# Varying a minibinder against a bacterial four-helix bundle protein

The target, a bacterial four-helix bundle protein: MTKLTPMSANSDKPFDLEERTAVFGEQVIDFAKEIPKNEVTKPLISQIVRSGTSVGANYVEADDAVSNKEFRNKIATCKKEARETKHWCRMIVRAAPEMREKAKPLWQEAKELHLIFAAIHRSRSE

The starting 66-residue minibinder: VDVDKLSKAQRREFVAFTVKLAEKVAKEQPQPFARPTDGSGKQEERQERAFTAIVQREFRKYLAAQ

Predicted complex (target, then binder):
């Protein structure tokens, strides 16, 4: 086993985390457009759009980081925004239960992204 | 694995490696992602630490084999 490179055979894309987080943000936007608008959901919609789209925005900065310190800091932000997006999914389902089935795949993806960022962030020297 | 000591290319390798492991783990675990359920912070933190340990161990093996 020479190295673990992104494999075209089983990895959809060699640098797919940038694309994956961009697609996640797009999915959050599409989800938010379908949420019934009222005085309870309006602030929740604002929050999930901000957090969901911020994941990819911060990851682009992490991938371009010149220093590993900058990289780690941006990964920490990605982690925080992914976890926050999970929270807003839960809040939105409470406020608009008809959105439950559409929230499930977003919650799942946010959870997976959060685990990925957590593992990357925790990988440091003492 | 210390991300602070990786070259930029190794950083990207580590990220890709982590993504692949997460996909494998998600396929192998009983449905912890089946619904947006209670937000038990302790259970979530335990899963986070367990996955992190797997990533660190497996990437260390990968680096040693190069």
């Amino acid at each position: 086993m020479t190295k673990l490179t992104p494999m075209s055979a089983n990895s959809d894309k060699p640098f797919d985390l940038e694309e994956r987080t961009a697609v996640f943000g797009e999915q959050v936007i599409d989800f938010a457009k379908e949420i019934p608008k009222n005085e309870v959901t309006k602030p929740l919609i604002s929050q999930i759009v901000r957090s969901g789209t911020s994941v990819g925005a911060n990851y682009v900065e992490a991938d371009d980081a010149v220093s590993n310190k900058e990289f780690r800091n941006k990964i920490a932000t990605c982690k925080k925004e992914a976890r926050e997006t999970k929270h807003w999914c839960r809040m939105i389902v409470r406020a608009a239960p008809e959105m439950r089935e559409k929230a499930k795949p977003l919650w799942q993806e946010a959870k997976e992204l959060h685990l990925i960022f957590a593992a990357i962030h925790r990988s440091r020297s003492e | 694995v210390d991300v602070d000591k990786l070259s930029k290319a190794q950083r990207r390798e580590f990220v890709a490696f982590t993504v692949k492991l997460a996909e494998k783990v998600a396929k192998e675990q009983p449905q912890p992602f089946a619904r947006p359920t209670d937000g038990s912070g302790k259970q979530e933190e335990r899963q986070e630490r367990a996955f992190t340990a797997i990533v660190q161990r497996e990437f260390r093996k990968y680096l040693a084999a190069q």

The site is mostly helical. Hydrophobic target residues, including Leu17, Phe71, Trp107, Leu115, Ile116 and Ile120, lie among charged ones such as Asp63, Arg83, Lys86 and Arg122. The binder meets them with an opening loop, two helices and the loop connecting those helices.

All structures and outcomes here are computed, and however believable they seem, none has been measured. Each step makes one binder mutation in the parent sequence, the best design so far, and is judged against it.

## 1. What does aspartate 2 to tryptophan do?

Result: The mutation is predicted to weaken binding and is dropped. In the opening loop, Asp2 lies against target Arg124 and Ser125 and hydrogen-bonds to the Ser125 backbone. Tryptophan trades these for contact with target Ser123, suggesting that a small polar group better suits this end of the site.

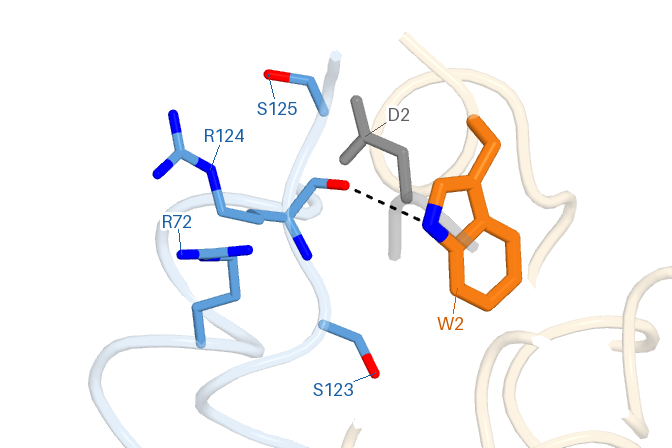
Aspartate 2 (gray) to tryptophan (orange), with target Arg72, Ser123, Arg124 and Ser125 in blue. Each close-up shows one of several predicted models, with close polar atoms joined by dashes; the text goes by what most predictions agree on, which may be fewer bonds.

## 2. How does glutamate 23 to proline fare?

Result: Predicted affinity is about the same, so the parent sequence stays. This first-helix position loses its salt bridge to target Arg20, and proline only grazes target Glu112. The binder also shifts and its connecting loop changes partners, so gains may offset losses.

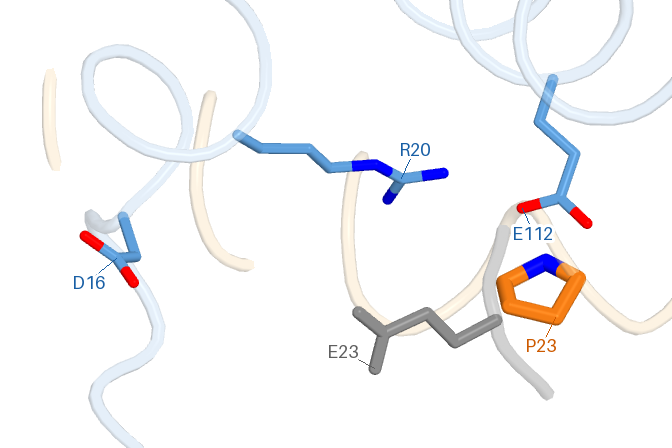
Glutamate 23 to proline, with target Asp16, Arg20 and Glu112.

## 3. What follows from proline 36 to alanine?

Result: Computed binding holds level, and proline stays. Pro36, in the connecting loop, rests against target Trp107, which alanine hardly reaches. That particular contact seems to contribute little.

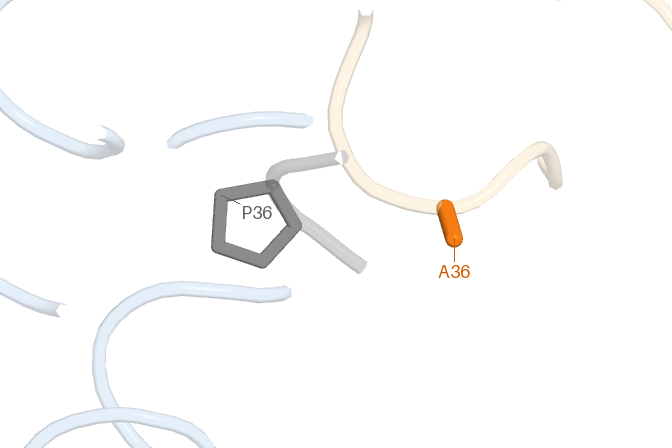
Proline 36 to alanine, with the old binder overlaid on the new pose and no target residue near enough to draw.

## 4. What about phenylalanine 17 to valine?

Result: The variant matches the parent sequence in silico and is set aside. The ring of Phe17 reaches from the first helix to target Leu4, whereas the shorter valine finds no lasting partner. This hydrophobic contact appears dispensable.

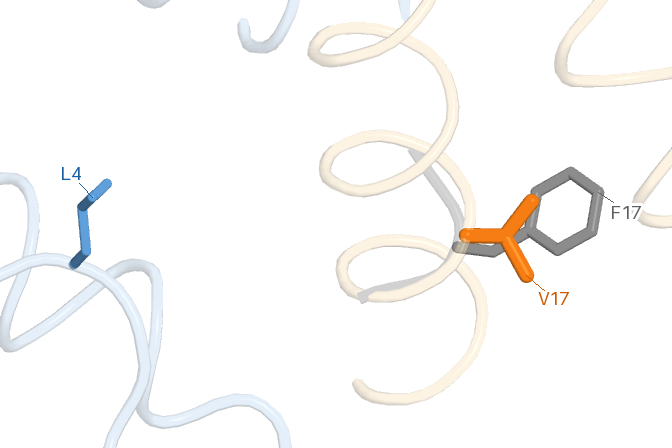
Phenylalanine 17 to valine, with target Leu4.

## 5. What does proline 32 to alanine do?

Result: Predicted affinity increases greatly, and Ala32 enters the parent sequence. Proline here has no stable target contact, and alanine only brushes target Leu115. Elsewhere, binder Val1 gains a backbone hydrogen bond to target Arg124, binder Phe17 and Lys24 meet target Met7 and Leu4, and binder Phe33 leaves target Trp107 and Gln108. Proline restricts the backbone, so removing it may let the connecting loop settle more favorably.

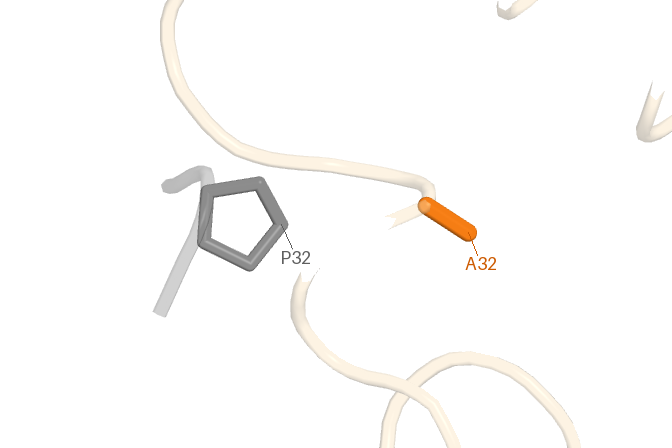
Proline 32 to alanine, with the old binder overlaid on the new pose and no target residue near enough to draw.

## 6. How does arginine 35 to phenylalanine fare?

Result: Computed binding goes down sharply, so arginine stays. From the connecting loop, Arg35 leans on target Trp107. Phenylalanine keeps that contact and adds target Arg90, Val93, Arg100 and Lys104, but binder Glu44 loses a salt bridge to target Lys111. The wider contact may come at the expense of the fit nearby.

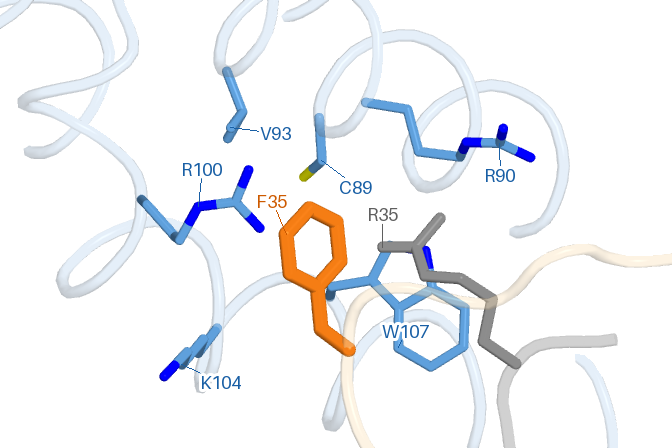
Arginine 35 to phenylalanine, old binder overlaid on the new pose, with target Cys89, Arg90, Val93, Arg100, Lys104 and Trp107.

## 7. What happens with glutamine 56 to lysine?

Result: Binding is predicted to stay much the same, and glutamine remains. Either side chain, on the second helix, merely skims the target around Ser123 and Arg124, which may be why the added charge matters little.

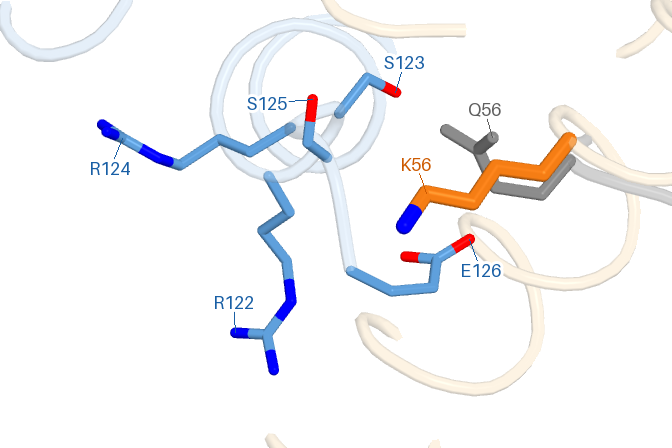
Glutamine 56 to lysine, with target Arg122 through Glu126.

## 8. What about arginine 35 to histidine?

Result: This variant underperforms in silico and is dropped. Histidine still meets target Trp107, but other contacts fall away, including the backbone hydrogen bond between binder Val3 and target Ser123. A shorter, mostly neutral side chain may position the loop less well.

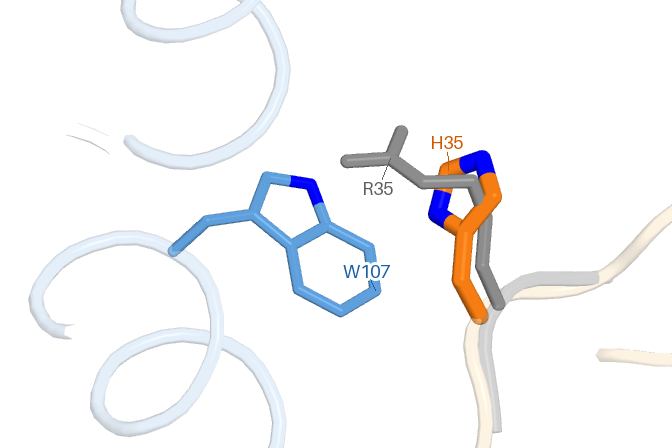
Arginine 35 to histidine, with target Trp107.

## 9. What does arginine 35 to tyrosine do?

Result: Tyrosine is predicted to diminish binding and is not kept. It too lies against target Trp107, while binder Phe17 loses target Met7 and binder Lys24 loses target Leu4 and Thr5. Pairing aromatic rings apparently does not replace what arginine supplies.

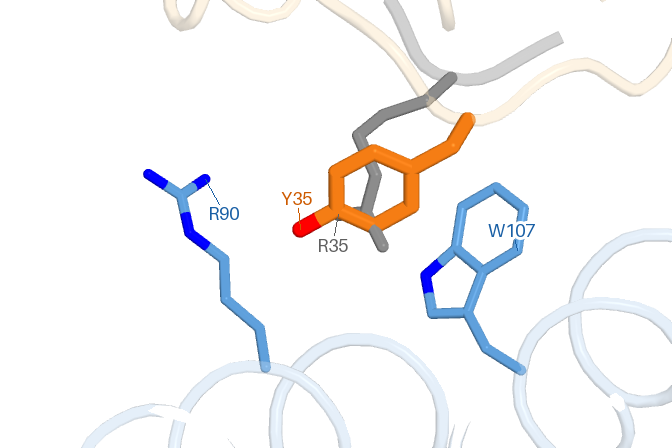
Arginine 35 to tyrosine, with target Arg90 and Trp107.

## 10. How does arginine 35 to methionine compare?

Result: Predicted affinity decreases, and the parent sequence stands. Methionine preserves contact with target Trp107, yet binder Val3, Phe17 and Lys24 lose interactions. It is long and flexible like arginine, so the missing feature may be charge or hydrogen bonding.

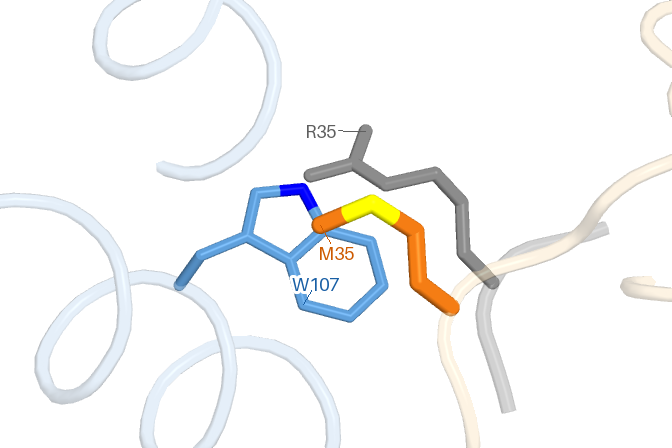
Arginine 35 to methionine, with target Trp107.

## 11. What follows from glutamate 45 to tryptophan?

Result: Computed binding is essentially unchanged, so glutamate stays. On the second helix, Glu45 makes only glancing contact with target Arg122, and tryptophan has no consistent partner. Its bulk seems to go unused.

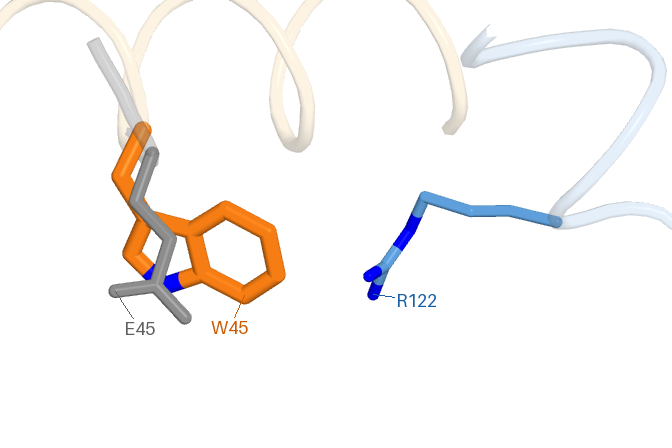
Glutamate 45 to tryptophan, with target Arg122.

## 12. What happens with threonine 52 to serine?

Result: The two designs perform alike in silico, and threonine remains. Both residues sit on the second helix against target Ala119 and Arg122, so threonine's extra methyl group appears unnecessary.

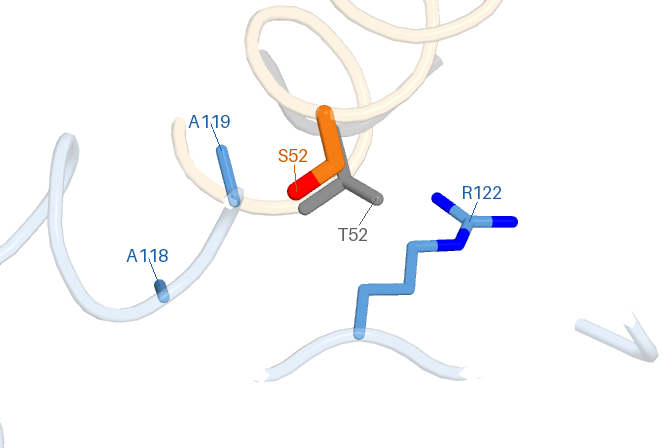
Threonine 52 to serine, with target Ala118, Ala119 and Arg122.

## 13. How does lysine 20 to tryptophan fare?

Result: Predicted affinity hardly moves, and lysine stays. On the first helix, Lys20 grazes target Met7 and Asn10, while tryptophan settles against target Phe15. Binder Lys24 meanwhile loses target Leu4 and Thr5, possibly cancelling any benefit from the aromatic contact.

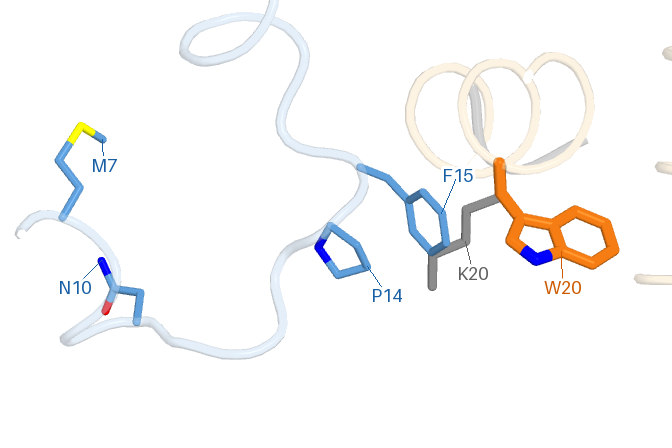
Lysine 20 to tryptophan, with target Met7, Asn10, Pro14 and Phe15.

## 14. What does glutamate 23 to proline do alongside Ala32?

Result: The mutation is now predicted to strengthen binding, and Pro23 joins the parent sequence. As in step 2, the salt bridge to target Arg20 gives way to faint contact with target Glu112. This time binder Lys20 and Ala22 gain contacts with target Phe15 and Glu112, and binder Asp2 gains a hydrogen bond to target Ser125. Proline may reshape the first helix and bring its neighbors closer to the target. Only Ala32 distinguishes the two parent sequences, so the benefit appears to depend on it.

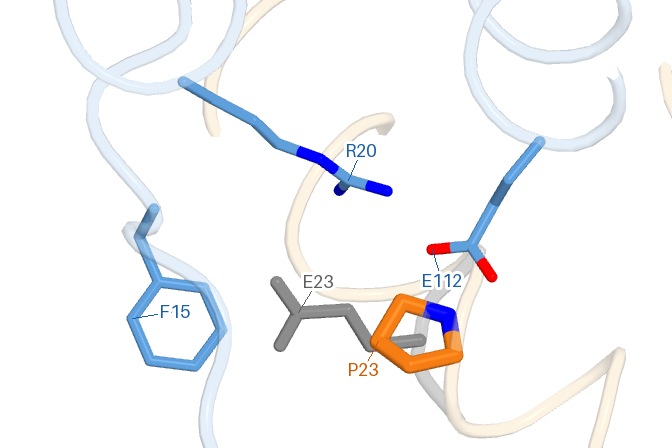
Glutamate 23 to proline, with target Phe15, Arg20 and Glu112.

## 15. What about valine 15 to phenylalanine?

Result: Computed binding stays level, and valine is retained. On the first helix, Val15 nestles among target Leu17, Tyr59, Phe71 and Ile120. Phenylalanine keeps all but Tyr59, while the backbones of binder Val3 and Leu6 lose hydrogen bonds to target Asn68. The patch seems to accept a larger hydrophobic group without rewarding it.

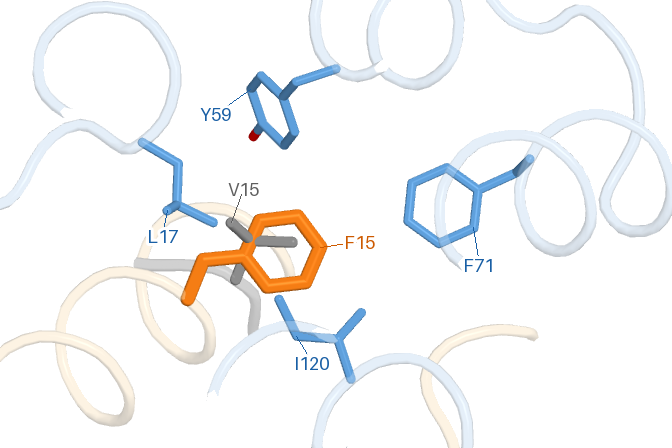
Valine 15 to phenylalanine, with target Leu17, Tyr59, Phe71 and Ile120.

## 16. How does phenylalanine 33 to valine compare?

Result: The variant underperforms by a wide margin in silico and is discarded. In the connecting loop, Phe33 now spans target Glu112 and Leu115, but valine reaches only Leu115. The broad ring probably covers this stretch of helix in a way a short, branched side chain cannot.

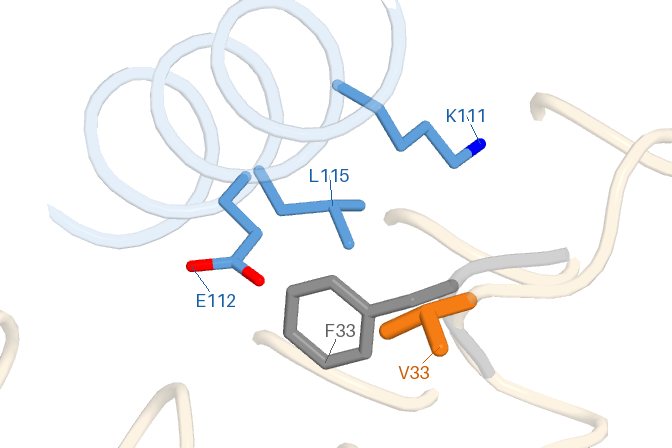
Phenylalanine 33 to valine, with target Lys111, Glu112 and Leu115.

## 17. What follows from glutamate 44 to tryptophan?

Result: Predicted affinity decreases steeply, so glutamate stays. From the second helix, Glu44 forms salt bridges with target Arg83, Lys86 and Lys111 and touches target His114. Tryptophan lies against Lys111 and His114 but cannot form those bridges, likely leaving the positive cluster without a countercharge.

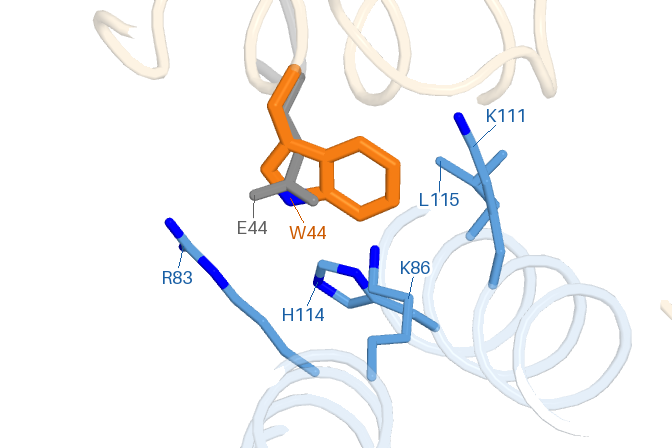
Glutamate 44 to tryptophan, with target Arg83, Lys86, Lys111, His114 and Leu115.

## 18. What happens with arginine 60 to lysine?

Result: No real change in binding is predicted, and arginine remains. Neither residue at this second-helix position engages the target steadily, and the positive charge is conserved.

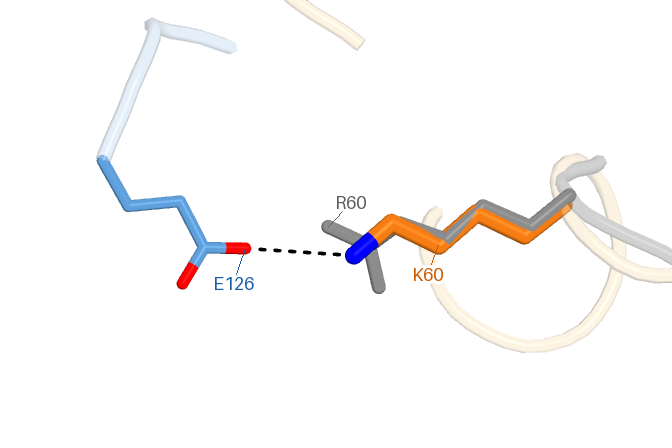
Arginine 60 to lysine, with target Glu126.

## 19. What does arginine 35 to leucine do?

Result: Computed binding goes down, and leucine is dropped. It keeps target Trp107 and adds target Lys111, while binder Ala22 loses target Glu112. These contacts do not readily explain the decline. Every replacement tried here gives up arginine's positively charged guanidinium group, a possible common cause, although Arg35 shows no salt bridge to the target.

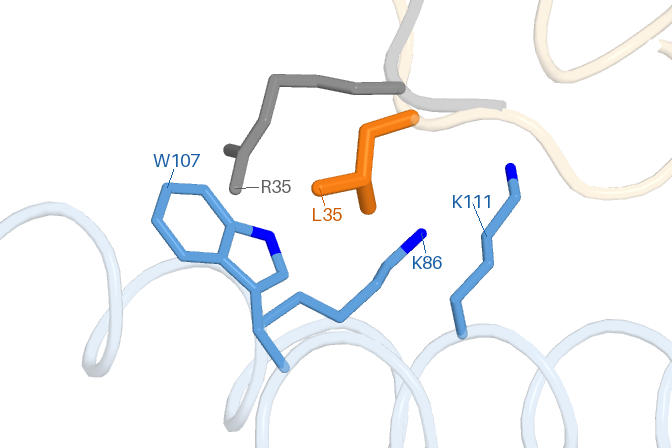
Arginine 35 to leucine, with target Lys86, Trp107 and Lys111.

## Which design ranks highest?

The best design carries proline 32 to alanine and glutamate 23 to proline, and it far outperforms the start in silico, with a confidently predicted interface.

Its sequence: VDVDKLSKAQRREFVAFTVKLAPKVAKEQPQAFARPTDGSGKQEERQERAFTAIVQREFRKYLAAQ

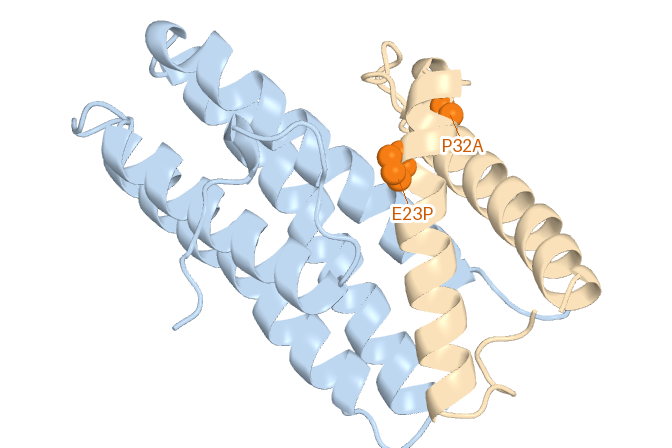
The whole final complex, target pale blue and binder pale orange, with binder Pro23 and Ala32 as orange spheres.

## What does this target want from a binder?

The predictions favor an acidic side chain at binder position 44, facing target Arg83, Lys86 and Lys111, and a large hydrophobic ring at 33, over target Glu112 and Leu115. Each preference rests on one replacement with a large penalty. At 35, beside target Trp107, they favor arginine over every alternative tried. They also favor alanine over proline at 32 and, with that in place, proline at 23, probably for reasons of backbone shape.

The modelled interface also uses binder Phe14, Val15, Val19 and Phe51 to cover hydrophobic target surface. Binder Arg12 pairs with target Asp63, binder Glu48 with target Lys79 and Arg122, and the opening loop's backbone with target Asn68. Of these contacts, only that of Val15 is probed directly.

The predictions argue against tryptophan at binder positions 2 and 44, shrinking Phe33 to valine, and trading Arg35 for an aromatic or aliphatic residue, even one that touches more of the target. The mutations tried at 15, 17, 20, 36, 45, 52, 56 and 60 make little computed difference.